Interviewer: The target is the CRISPR-associated endoribonuclease Cas2: MYLIVVYDVDVSRVNSVRKTLRQFLNWIQNSVFEGELAESDFLELKDRLKKITKGEDSIIFFKFKAKYSFEKIIVGKDKSPVDNLI

The starting design is a 67-residue minibinder: MSERERRIIFVKRTIRKLSGALKVFYNAYLQKFGEGELKEAEENLERAILTGIIIISLIKELRELMQ

Where do they meet?

Designer: Two binder helices lie against a site made largely of target strands. The first meets the target's Asp8, Val6, Ile28 and Val32, among others; the second covers its Tyr2, Phe64 and Tyr68. All structures and binding outcomes here are computed predictions, not measurements.

Interviewer: The first round is Ile49Thr, on the binder's second helix. What happens?

Designer: Ile49 only grazes the target's Tyr68. The edit comes out ahead in the prediction and becomes the current lead. Threonine makes no consistent contact here, so the interface doesn't explain the gain; a mostly exposed position may prefer a more polar residue.

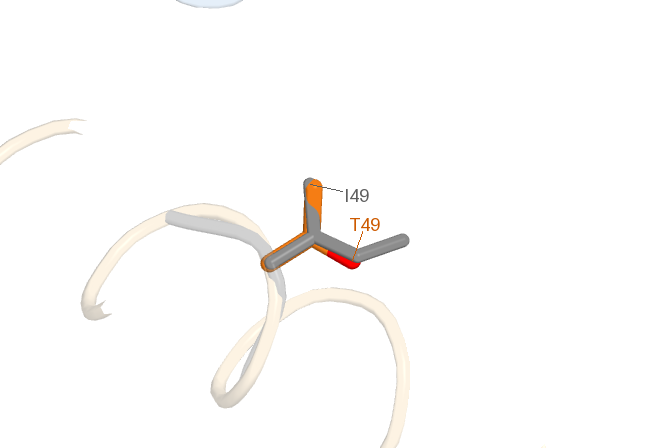
Ile49Thr, with the old binder overlaid on the new pose and no target residue near enough to draw; close-ups show old side chains gray, new ones orange and target residues blue. Dashes in these pictures mark polar contacts in a single prediction; the description keeps to bonds found in a majority of the models.

Interviewer: What about Arg47Ser, on the same helix?

Designer: Arg47 rests against the target's Tyr2, hydrogen-bonds to it and forms a salt bridge with its Glu34. Serine scores below the current lead. It keeps only the hydrogen bond, and is probably too short to cover this patch.

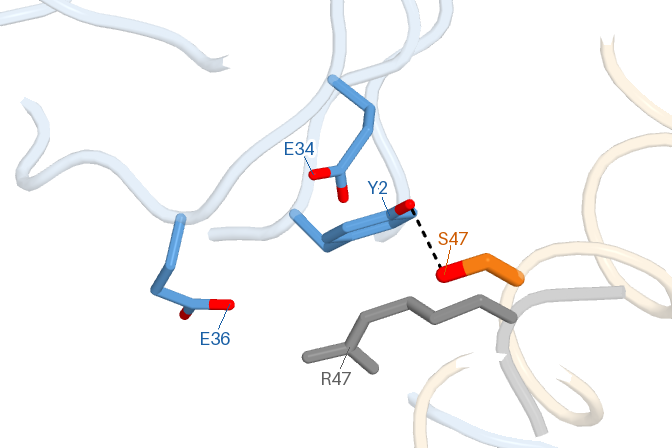
Arg47Ser with the target's Tyr2, Glu34 and Glu36.

Interviewer: And Arg47Leu?

Designer: This replaces the same arginine between Tyr2 and Glu34, and is predicted to weaken binding. Leucine touches Tyr2 but offers no polar interaction, suggesting that greasy contact alone is insufficient here.

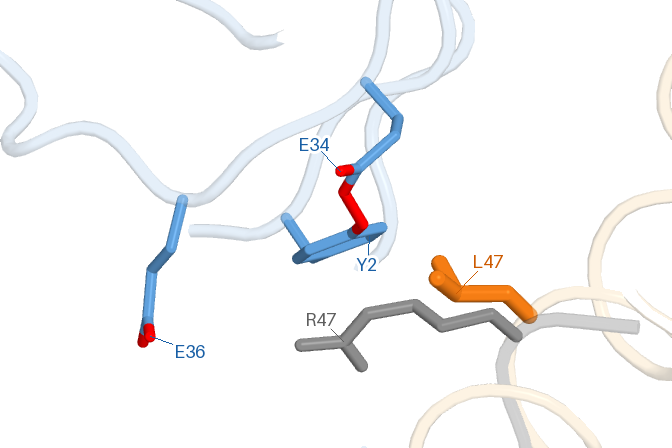
Arg47Leu beside the target's Tyr2, Glu34 and Glu36.

Interviewer: How does Lys17Met fare, on the first helix?

Designer: Lys17 lies along the target's Val6 and Ser31 and hydrogen-bonds to the backbone of Tyr7, while its own backbone bonds to Gln29. The edit is predicted to destabilize the complex. Methionine retains Val6 and Gln29 but loses Ser31 and Tyr7, likely because it has no amino group to donate a hydrogen bond.

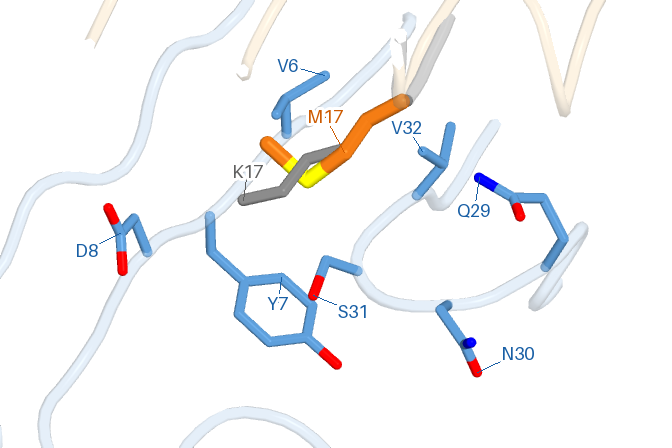
Lys17Met among the target's Val6, Tyr7, Gln29 and Ser31.

Interviewer: What does Glu61Gln do?

Designer: Glu61, late in the second helix, just brushes the target's Lys72, Ser80 and Pro81. The edit is predicted to be harmless, and the current lead stays. Glutamine holds no lasting contact, so this charge seems to matter little at this stage.

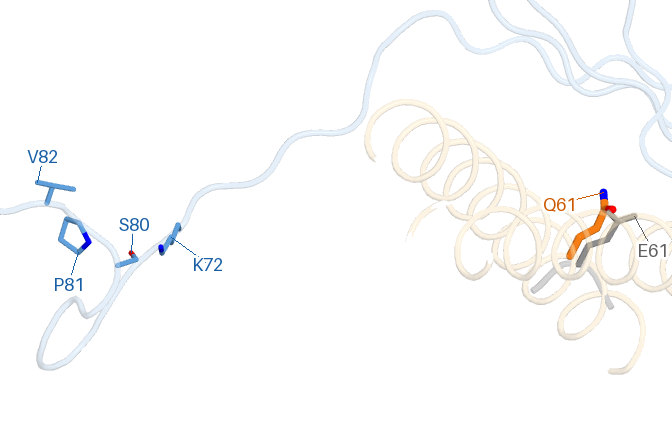
Glu61Gln near the target's Lys72, Ser80 and Pro81.

Interviewer: And Ser57Phe, a turn earlier?

Designer: Ser57 sits against the target's Phe70. Phenylalanine comes out behind in the prediction. The contact disappears rather than growing into ring stacking, perhaps because the larger side chain cannot fit there.

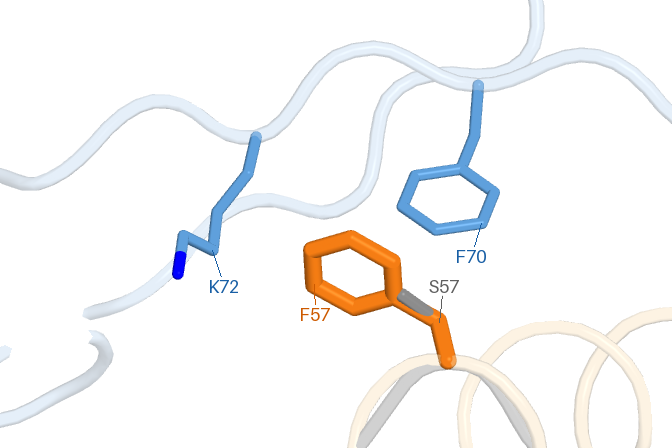
Ser57Phe with the target's Phe70 and Lys72.

Interviewer: Arg63Glu reverses a charge. With what result?

Designer: Arg63, near the end of the second helix, has no regular partner on the target. The edit scores far above the current lead and is carried forward. Glutamate has no partner either, and the binder's Leu18 loses touch with the target's Phe62, so contacts don't account for this. Overall charge or the binder's own stability might.

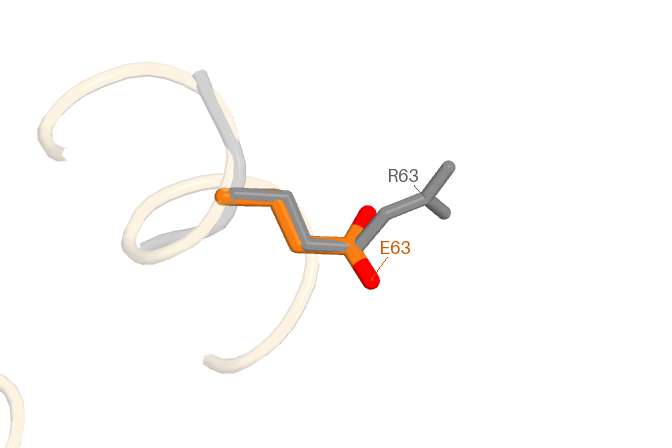
Arg63Glu, with no target residue near enough to draw.

Interviewer: What comes of Arg47Lys?

Designer: Arg47 still touches the target's Tyr2 and pairs with its Glu34. Lysine scores level with the current lead and isn't adopted. It preserves both interactions and also lies against Glu34, so another long, positive side chain can apparently do the job.

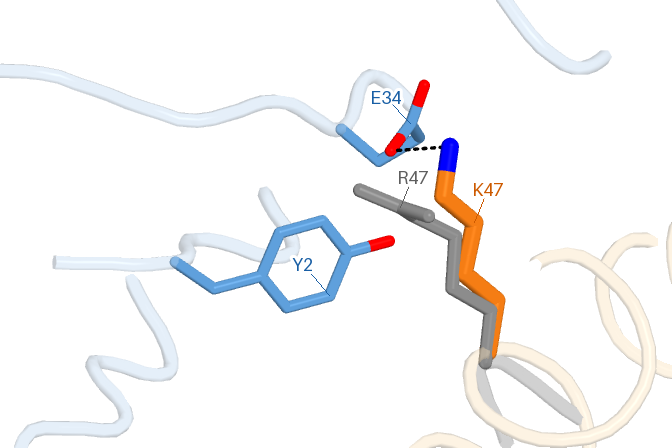
Arg47Lys with the target's Tyr2 and Glu34.

Interviewer: How about Phe10Tyr, on the first helix?

Designer: Phe10 nestles among the target's Asp8, Ser58, Ile60 and Lys79. The edit is predicted to be harmful. Tyrosine gains a hydrogen bond to Ser58 but loses Lys79. That bond may not repay the cost of taking the hydroxyl out of water.

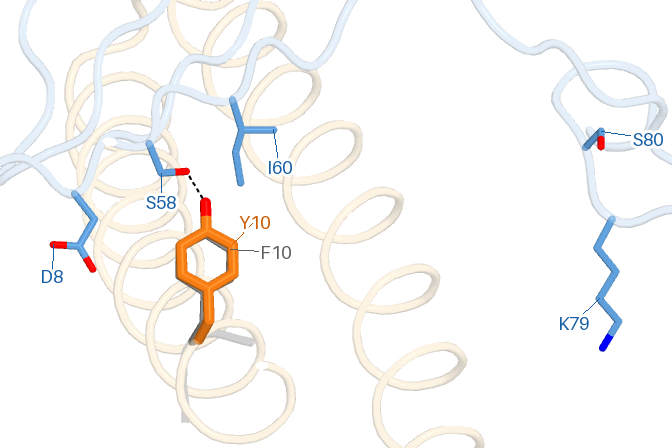
Phe10Tyr among the target's Asp8, Ser58, Ile60 and Lys79.

Interviewer: And Leu50Phe, midway along the second helix?

Designer: Leu50 touches the target's aromatic Tyr2, Phe64 and Tyr68. Phenylalanine comes out far behind in the prediction. It meets the same residues, but the salt bridge that the binder's Glu61 by now makes with the target's Lys72 is lost. A rigid ring may be nudging the helix out of place.

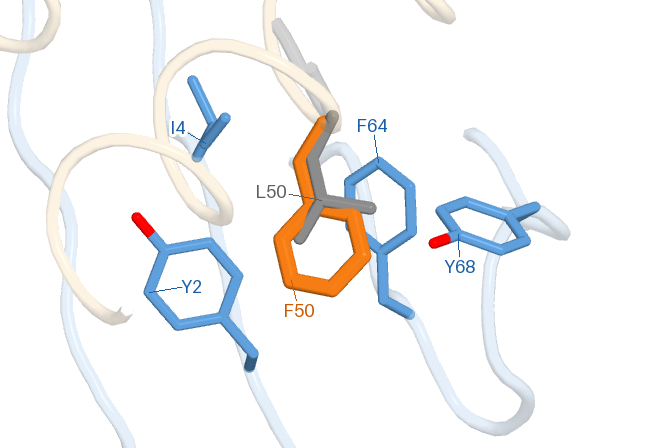
Leu50Phe among the target's Tyr2, Ile4, Phe64 and Tyr68.

Interviewer: Where does Arg47Val land?

Designer: It removes the arginine spanning the target's Tyr2 and Glu34, and is predicted to weaken binding greatly. Valine keeps only Tyr2. On the first helix, Phe10 loses the target's Asp8, and the backbone bond to its Gln29 moves from Lys17 to Gly20. Short, nonpolar and poorly suited to helices, valine may let the whole binder shift.

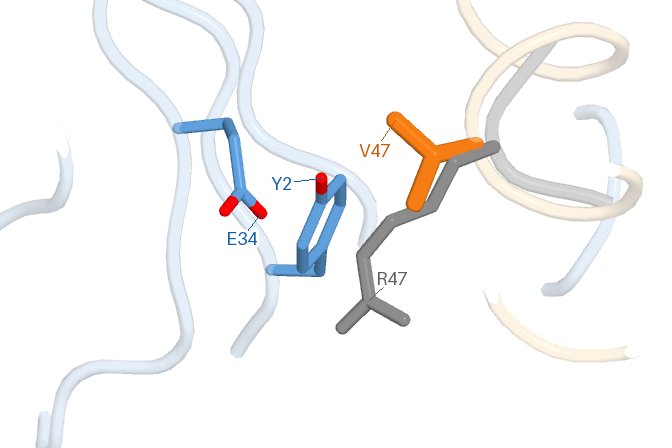
Arg47Val with the target's Tyr2 and Glu34.

Interviewer: What about Ala21His?

Designer: Ala21, on the first helix, sits against the target's Val32. Histidine is predicted to destabilize the complex severely. It reaches Ile28 and Glu34 as well, but the binder's Lys17 loses its backbone bond to Gln29. The ring probably props the helix away from a surface that alanine lets it approach.

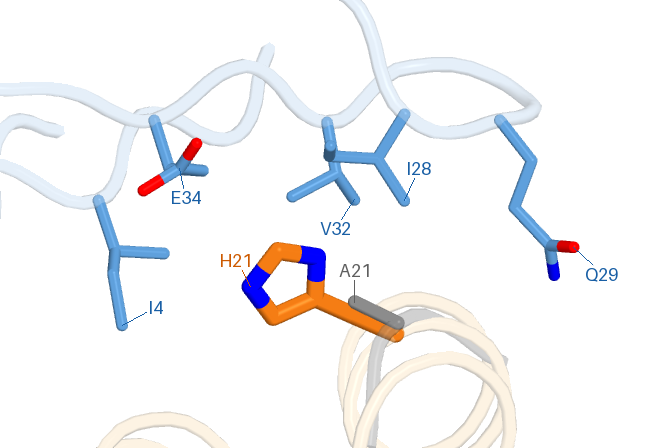
Ala21His near the target's Ile28, Gln29, Val32 and Glu34.

Interviewer: How does Leu50Arg do?

Designer: Leu50 is still among the target's Tyr2, Phe64 and Tyr68. The edit is predicted to strengthen binding and becomes the current lead. Arginine keeps Tyr2 and Phe64, trades Tyr68 for Lys67 and hydrogen-bonds to the Lys67 backbone, while the binder's Leu18 regains the target's Phe62. Unlike a stiff ring, its flexible stem can plausibly follow the aromatic surface and deliver a polar tip beyond it.

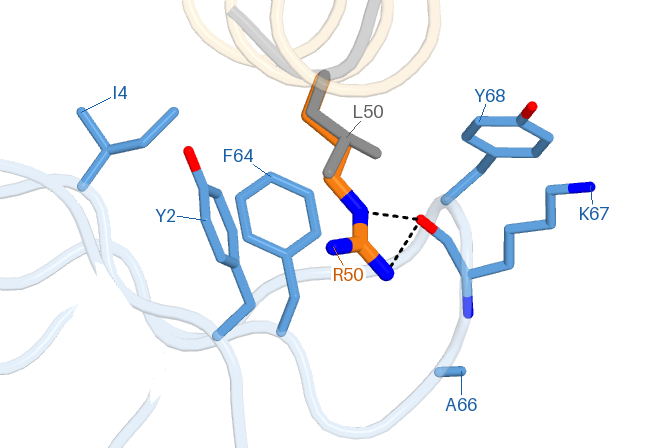
Leu50Arg with the target's Tyr2, Phe64, Lys67 and Tyr68.

Interviewer: And Leu30Lys?

Designer: Leu30, on the first helix, stays clear of the target. The prediction is essentially unchanged, so leucine remains. Lysine finds no partner either, which suggests a tolerant position outside the interface.

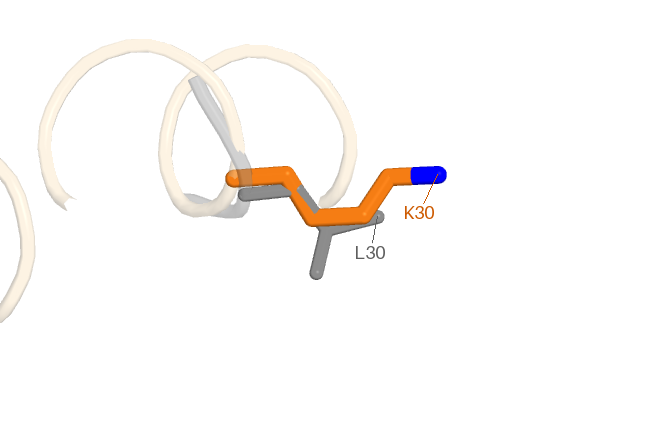
Leu30Lys, with no target residue within drawing range.

Interviewer: What happens with Arg13Lys?

Designer: Arg13, also on the first helix, forms a salt bridge with the target's Asp8 but lies near its like-charged Lys79. The edit scores about even with the current lead and isn't kept. Lysine holds the bridge without that close approach to Lys79, so either positive residue seems adequate.

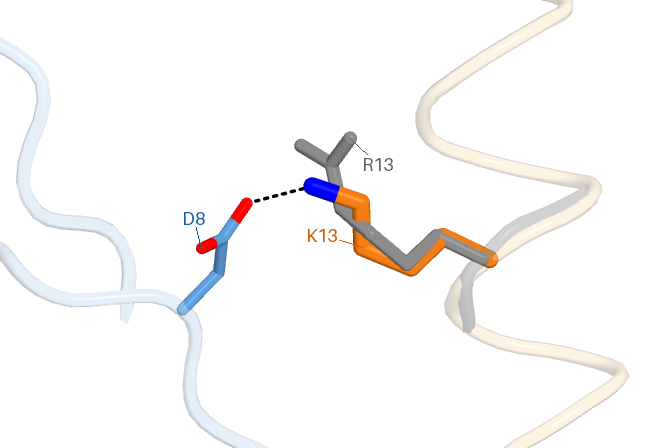
Arg13Lys with the target's Asp8.

Interviewer: And Arg47His?

Designer: Once more the arginine starts against the target's Tyr2, paired with its Glu34. Histidine is predicted to be harmless, and the current lead stands. It touches and hydrogen-bonds to Tyr2 without a salt bridge, and the binder's Arg50 picks up the target's Tyr68. The bridge therefore looks dispensable when a sizeable polar side chain engages Tyr2.

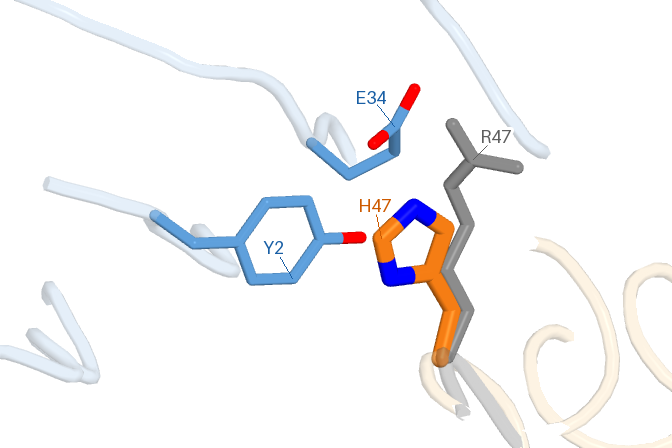
Arg47His with the target's Tyr2 and Glu34.

Interviewer: Which design is best overall?

Designer: The one carrying Ile49Thr, Arg63Glu and Leu50Arg: MSERERRIIFVKRTIRKLSGALKVFYNAYLQKFGEGELKEAEENLERATRTGIIIISLIKELEELMQ

It scores far above the start, with a confidently predicted interface, in which Thr49 does touch the target's Tyr68.

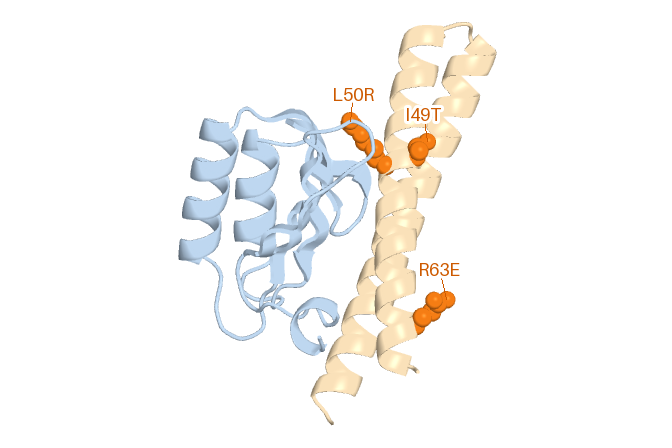
The whole final complex, target pale blue and binder pale orange, with side chains that differ from the start as orange spheres.

Interviewer: So what does this target want from a binder?

Designer: On the binder's first helix, the predictions favor phenylalanine at 10 against the target's Ile60, a positive residue at 13 for its Asp8, lysine at 17 to reach the Tyr7 backbone, and little alanine at 21 against Val32. The binder's Leu18, Val24, Phe25, Ile53 and Ile54 supply nonpolar contact, though no edit tests them.

On the second helix, they favor arginine, lysine or histidine at 47 beside the target's Tyr2, arginine at 50 reaching the Lys67 backbone, and serine at 57. Threonine at 49 and glutamate at 63 are favored too, for reasons the contacts leave open.

They disfavor tyrosine at 10, methionine at 17, tiny or purely nonpolar side chains at 47, and rings at 21, 50 or 57, where the fit appears to leave little room for rigid bulk.